# Minibinder substitutions against a Parasutterella 4Fe-4S binding protein

The target was a 4Fe-4S binding protein from Parasutterella, possibly a single domain of it. Its binding site took in several strands, the helix bearing Phe and Leu side chains near the middle of its sequence, and nearby loops.

Target sequence: PCVTVKTFDITGNVEVPETDLSGFDFVVFGAPVYAGRIPACSVDRFKKMKGSGTPCALVLTYGNRAYEDATRELGDIAEANGFRIKGVATMASQHTYGQIQLGRPNKDDIAELQEFYFHMLAKAEEPETVIPPGNYPYKVVETKAKFKPTTNGNCLACGMCIRDCPVGAIEEDIKTVNDNCIGCMRCVKNCPMKAKSVVADAFSDFEKLLSERLKNRKENEFFV

Starting binder, 85 residues: MYKGSIIAAIESLKKAMKDKDKDKDKVKDEVEALQEILEALVPPPYETYRQGTFSVVAVKNDDDDDSLSVSELVKEFKEVIEKLQ

Here is the predicted structure of the unmutated complex.
Amino acid sequence: PCVTVKTFDITGNVEVPETDLSGFDFVVFGAPVYAGRIPACSVDRFKKMKGSGTPCALVLTYGNRAYEDATRELGDIAEANGFRIKGVATMASQHTYGQIQLGRPNKDDIAELQEFYFHMLAKAEEPETVIPPGNYPYKVVETKAKFKPTTNGNCLACGMCIRDCPVGAIEEDIKTVNDNCIGCMRCVKNCPMKAKSVVADAFSDFEKLLSERLKNRKENEFFV
Amino acid sequence: MYKGSIIAAIESLKKAMKDKDKDKDKVKDEVEALQEILEALVPPPYETYRQGTFSVVAVKNDDDDDSLSVSELVKEFKEVIEKLQ
């Protein structure tokens, strides 16, 4: 291969060290959209990534509702930390809740991201920058979960959910989910034994409402 | 070594595109083959599309280089593709 690619997954509840990326030729920041913002817990982690006029692209994934101010928010962090934004991709994906956009990303979504990526590399050296969509001040959002998952008898106590939780909300007993939970449902989706779930009539009603409201496919958008 | 192969393939495709008698389907096949080679050498940052993940993907051209940079190679390829339109 003619490039070196270094990938940093900064999602898990671990300390993210200050990281100098000024020696790289291009950087891509990827974040999910929760309620029109990037996750609150991600902000200080992205702020650890430093550039020096380094070109970058932003990739925001959202569950078929709206990315709102998340694109602007991530962009502001990147610019403050020395990156030049060359483009923004908003990629529709399966929603955290409900039966919304199952199977996304699909083959066509991946092809669109590939094309965007090569476009970004092709113009990386050019001086022009892109202003991400979204507003400042950012939308005010609730960060605490209304619905926390519980653990059933399928659990094998492997601990994967503890390591993967972005906010450290899953206690060492694996079964207790504390008030740091942000409702992202990573532990529900990723459990290999399907041992985590939200069992509440109000949550089922909420999922049905969202599934109906968000059933129509949104297209990926590219700001280049 | 790989950069030299890509440059030669791009130049061959540019020459083939100037041939007015060239079969368009064969030109498309050559473009697809080159795109596959390029994707293998400069892999897209798929990690950024992984749901629920906060990710940073940093890309550096190899310094051992007596030819076009990756950015220049990608730009050349994109220009060739645009001329097929």

At the start, binder residues 55–61 formed a strand that made backbone hydrogen bonds with target strands on both sides. The preceding loop lay against the target, and the binder's second and third helices met target Phe118. All structures and outcomes here were computed predictions, not measurements.

## p.Ser55Gly/p.Val57Thr/p.Val70Tyr

Predicted binding was essentially unchanged. Binder positions 55 and 57 kept their backbone hydrogen bonds to target Gly30 and Val28, which need no particular side chain. Val70 had only grazed target Val3, and tyrosine found no lasting contact. The starting design remained the running best.

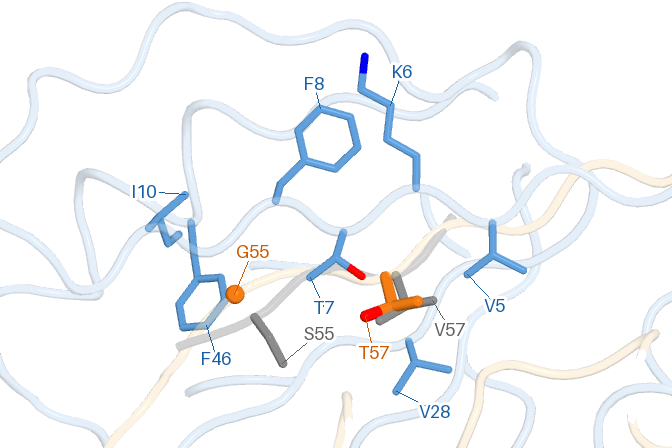
Close-up of p.Ser55Gly/p.Val57Thr near target Thr7, Phe8 and Val28, with old side chains gray, new ones orange and target residues blue. These views use one predicted model apiece and draw its polar contacts as dashes; only those that persist from model to model count as bonds in the text.

## p.Leu41Ile/p.Glu47Asp/p.Val74Phe

This variant scored about level with the running best and was not kept. In the binder's third helix, Phe74 met the same target residues as valine had: Phe118, Leu121 and Ala122. Binder Ile41 picked up target Tyr117, while neither acid at position 47 made steady contact. The extra bulk at 74 brought no evident benefit in this combination.

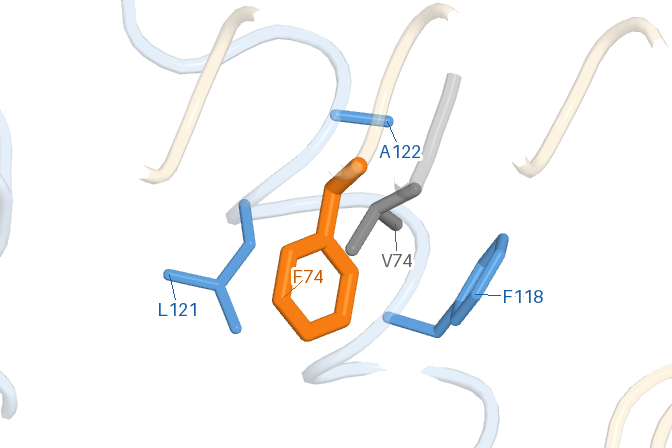
Close-up of p.Val74Phe with target Phe118, Leu121 and Ala122.

## p.Val70Leu

Predicted binding was improved, and the variant became the running best. In the binder's third helix, Leu70 lightly touched target Asp25 and Leu121 instead of Val3, and binder Val42 also gained contact with target Leu121. The longer aliphatic side chain may have helped both segments settle there, though its own contacts were faint.

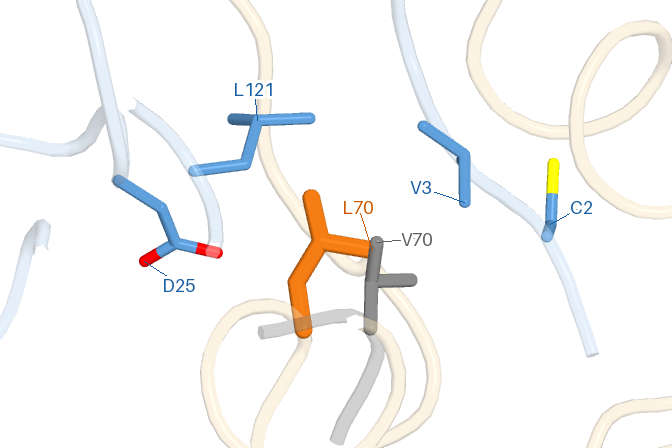
Close-up of p.Val70Leu with target Cys2, Val3, Asp25 and Leu121.

## p.Leu41Gly

The modelled interface deteriorated, so Leu41 stayed. In the running best, this second-helix residue rested against target Val3. Glycine scarcely reached it, and binder Val42 lost target Leu121. Removing the side chain probably cost hydrophobic packing, and glycine may also have loosened the helix.

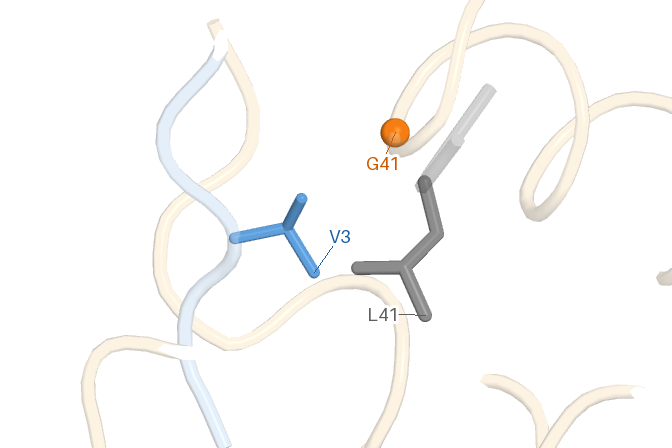
Close-up of p.Leu41Gly with target Val3.

## p.Ser55Thr/p.Ser69Thr/p.Leu70Val

The result was a predicted loss, and the variant was dropped. Binder Thr55 preserved the backbone bond to target Gly30, but Thr69 lacked serine's hydrogen bond to target Glu125. Binder Val70 slipped from target Asp25 and Leu121 toward Cys2 and Val3. Undoing the earlier leucine gain was a plausible cause, although it was not isolated here.

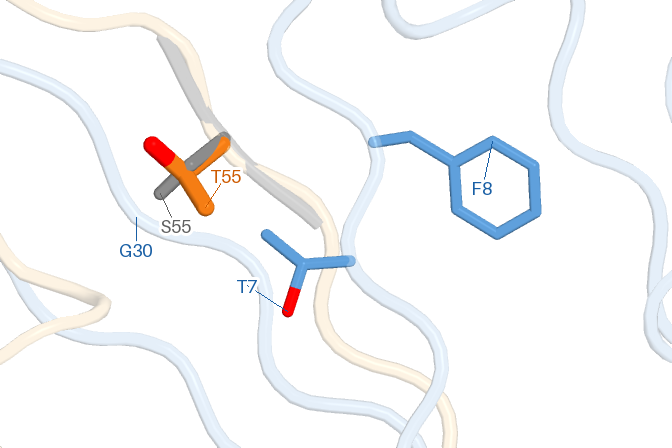
Close-up of p.Ser55Thr with target Thr7, Phe8 and Gly30.

## p.Ala9Arg/p.Leu38Lys/p.Ser69Thr

This variant scored above the running best and replaced it. In the binder's second helix, Lys38 kept leucine's contact with target Phe118 and added a salt bridge to target Glu115. Lysine suits such a spot, having a hydrocarbon stem and a charged tip. Binder Thr69 this time both hydrogen-bonded to and packed against target Glu125, while position 9 stayed out of contact. No single substitution could be credited.

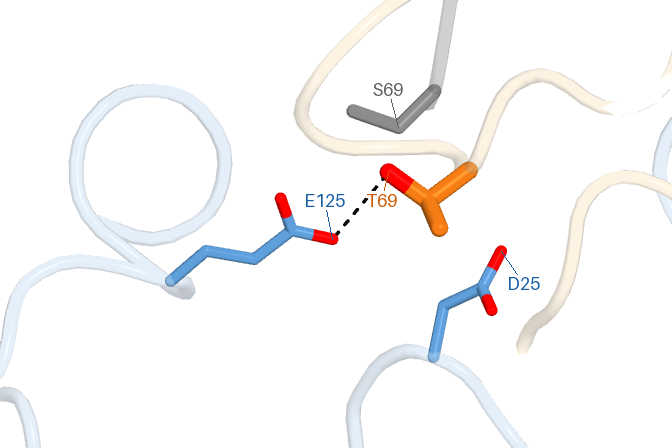
Close-up of p.Ser69Thr with target Asp25 and Glu125.

## p.Tyr49Trp/p.Val57Thr/p.Lys60Ile

Predicted binding was reduced, and the running best stood. Tyr49, in the binder's loop, had packed against target Thr61, Met91, Pro105, Asp109 and Leu113 and hydrogen-bonded to the backbone of Ala92. Tryptophan shifted toward target Val28 and Val59, trading that bond for a backbone bond to Thr61. Binder Thr57 added a hydrogen bond to target Thr7, and Ile60 kept lysine's contacts, so a poorer fit at 49 seemed the likeliest cause.

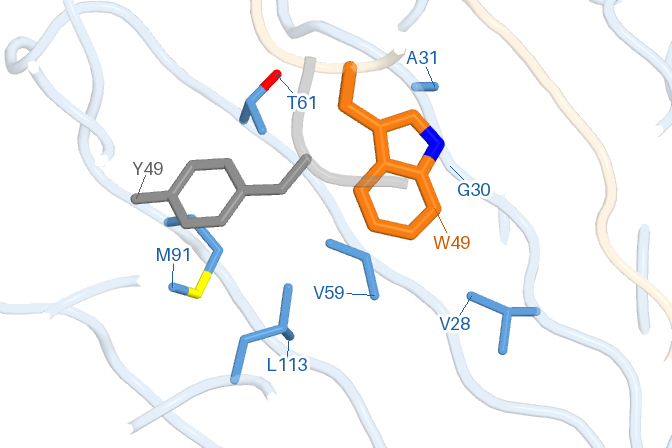
Close-up of p.Tyr49Trp with target Val28, Val59, Thr61, Met91 and Leu113.

## p.Asp21Gly/p.Gln51Pro/p.Val74Ala

These substitutions gave a predicted gain and were carried forward. Binder Gln51 had hydrogen-bonded to target Lys189 and the backbone of Gln94, whereas proline packed against target Ser93 and Pro105 and may have stiffened the loop. Binder Ala74 retained all of valine's partners, Leu41 gained target Phe118, and position 21 stayed out of contact. Each substitution's share remained unknown.

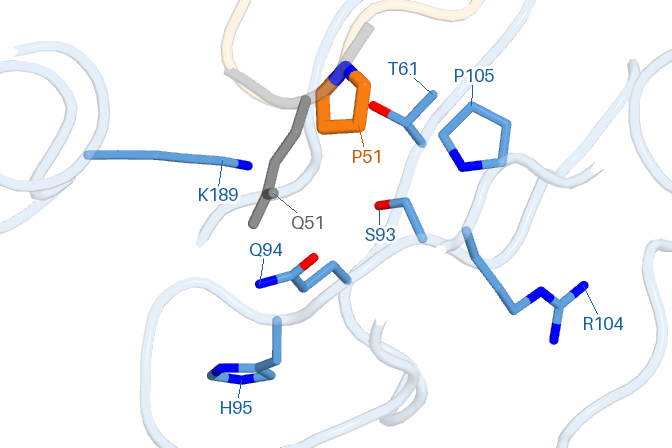
Close-up of p.Gln51Pro with target Ser93, Gln94, Pro105 and Lys189.

## p.Glu36Gln/p.Gly52Asp/p.Leu70Val

The variant scored below the running best and was set aside. In the binder's loop, Asp52 kept glycine's backbone bond to target Arg186, packed against it and added a salt bridge to target Lys189. Binder Val70 kept leucine's partners, and position 36 made no steady contact. Binder Leu41 lost target Phe118, but the contacts offered no clear cause.

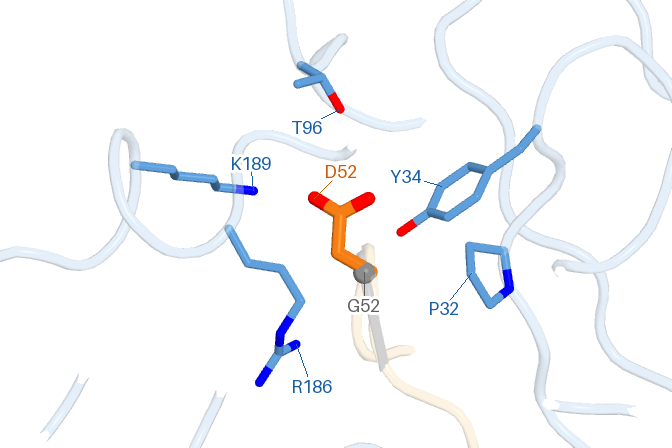
Close-up of p.Gly52Asp with target Pro32, Tyr34, Arg186 and Lys189.

## p.Tyr49Leu/p.Phe54Gln/p.Ser55Thr

A large predicted loss followed, and none of these was kept. Binder Phe54 had filled a pocket that included target Pro32, Pro39, Cys41, Arg45, Phe46 and Pro166. Glutamine lost those contacts, packing only on target Ile10, Thr11 and Ser42. Binder Leu49 lacked tyrosine's hydrogen bond to target Ala92, while Thr55 kept its backbone bond. Either lost aromatic ring could have contributed.

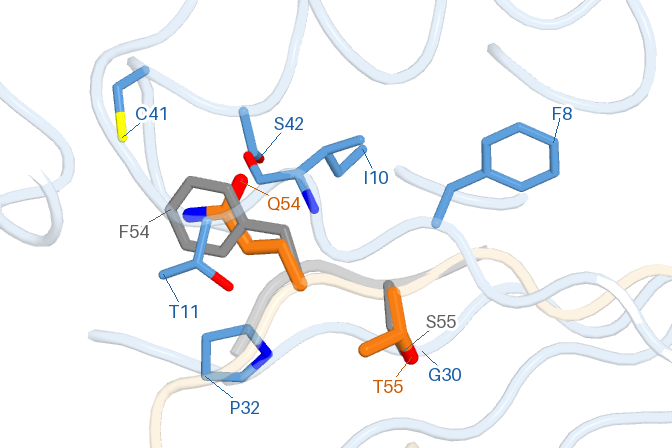
Close-up of p.Phe54Gln/p.Ser55Thr with target Ile10, Thr11, Gly30, Pro32 and Ser42.

## p.Glu36Gln

On its own, this substitution reduced predicted binding and was not adopted. Neither side chain at this second-helix position touched the target steadily. Elsewhere, binder Leu41 lost target Phe118 and binder Glu47 lost its hydrogen bond to target Thr7. The effect was presumably indirect, and it may have contributed to the earlier loss involving Gln36.

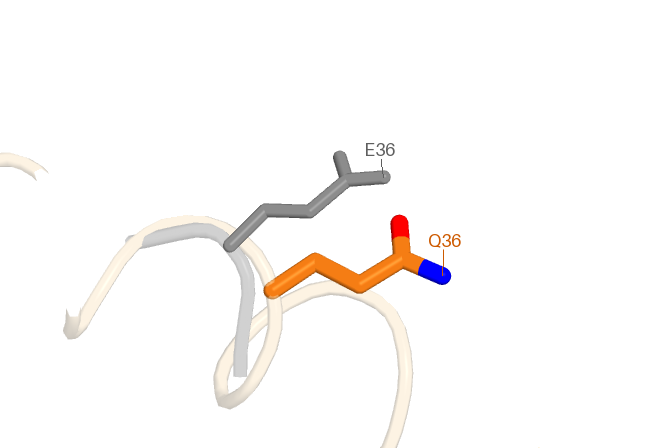
Close-up of p.Glu36Gln, with no target residue near enough to be drawn.

## p.Ser5Asn/p.Leu41Val/p.Asp63Tyr

The modelled interface deteriorated, leaving the running best in place. Binder Leu41 had packed against target Phe118, but the shorter valine only brushed target Val3 and Leu121. Binder Asn5 lost serine's faint touch on target Cys2, which Tyr63 contacted just as aspartate had. Together with the glycine and isoleucine variants, this suggested that position 41 needed a sizeable aliphatic side chain.

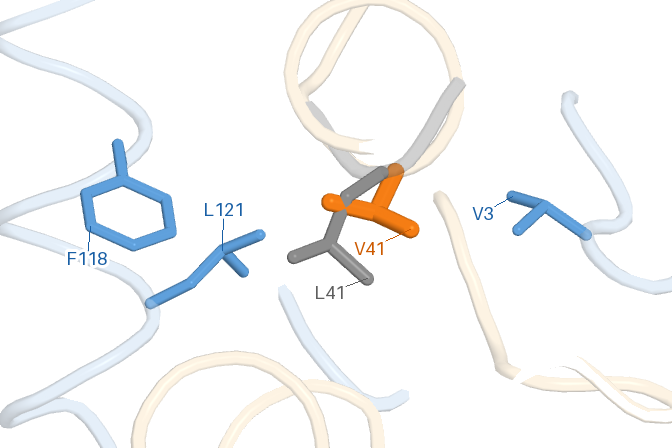
Close-up of p.Leu41Val with target Val3, Phe118 and Leu121.

## p.Lys38Tyr/p.Val56Lys/p.Ala58Phe

This variant scored far below the running best and was discarded. It could not be placed reliably on the target, so its contacts were unknown. In the binder's strand, Val56 had sat among target Phe8, Phe29, Phe46 and Met49, and Ala58 against target Phe24. Lysine would plausibly bury a charge there, and phenylalanine might crowd its neighbours. Binder Tyr38 also could not form the salt bridge to target Glu115.

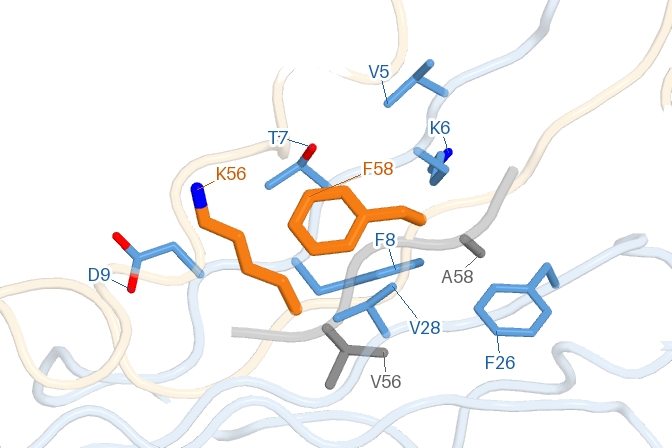
Close-up of p.Val56Lys/p.Ala58Phe laid onto the earlier design's pose, with target Lys6, Phe8, Phe26 and Val28.

## p.Tyr49His/p.Lys75Arg/p.Phe77Lys

Predicted binding was sharply reduced, and the variant was not kept. Like tryptophan, binder His49 moved toward target Val28 and Val59 and lost the bond to Ala92. In the binder's third helix, Arg75 lost target Ala122, and Lys77 put a charged residue against target Phe118 in place of an aromatic one. The salt bridge from binder Lys38 also disappeared. The damage may have had several sources.

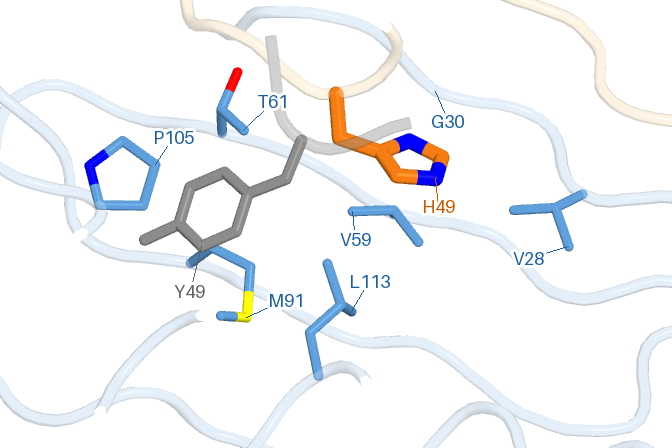
Close-up of p.Tyr49His with target Val28, Val59, Thr61, Met91 and Leu113.

## p.Phe54Gln

Alone, this substitution caused a large predicted loss, so Phe54 stayed. Glutamine kept the backbone bonds to target Ile10 and Thr11 but lost target Pro39, Cys41, Arg45, Phe46 and Pro166. The polar amide apparently could not replace a ring in this largely nonpolar pocket, which could also account for the earlier steep loss involving Gln54.

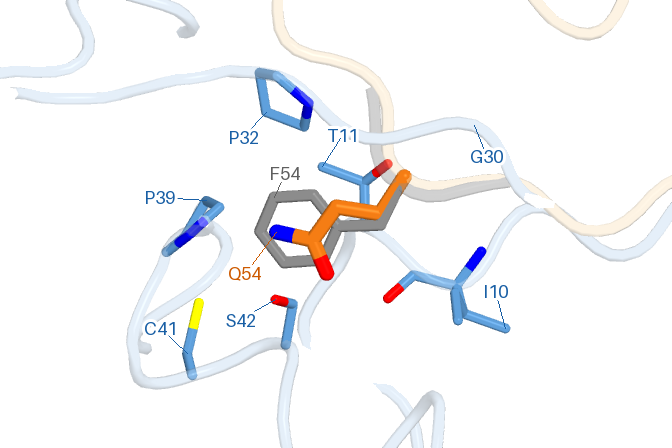
Close-up of p.Phe54Gln with target Ile10, Thr11, Pro32, Pro39, Cys41 and Ser42.

## Overall best design

The best design carried p.Ala9Arg/p.Asp21Gly/p.Leu38Lys/p.Gln51Pro/p.Ser69Thr/p.Val70Leu/p.Val74Ala. It scored far above the start, with a confidently predicted interface.

Final sequence: MYKGSIIARIESLKKAMKDKGKDKDKVKDEVEALQEIKEALVPPPYETYRPGTFSVVAVKNDDDDDSLTLSELAKEFKEVIEKLQ

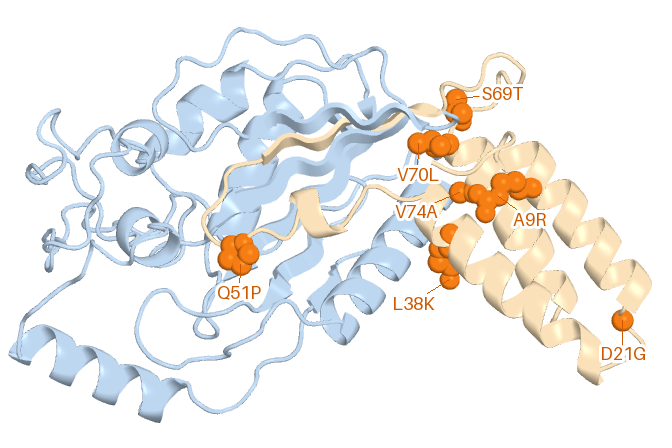
The final complex, with the target pale blue, the binder pale orange and side chains that differ from the start as orange spheres.

## What the target wanted from a binder

The predictions favored a binder strand at 55–61 paired with the target's strands, preceded by Phe54 in the pocket around target Pro39 and Phe46. With less certainty, they favored nonpolar Val56, small Ala58, and Tyr49 bonded to target Ala92. Every replacement of these three came in a lower-scoring combination.

Around target Phe118 and Leu121, the predictions favored leucine at binder positions 41 and 70, while alanine sufficed at 74. Binder Lys38 beside target Glu115, Thr69 beside target Glu125 and Pro51 against target Pro105 belonged to improved combinations.

The clearest things to avoid were glutamine at binder position 54, glycine at 41 and, despite its lack of target contact, glutamine at 36. Charged residues at 56 or 77 were also suspect, though neither was tested alone.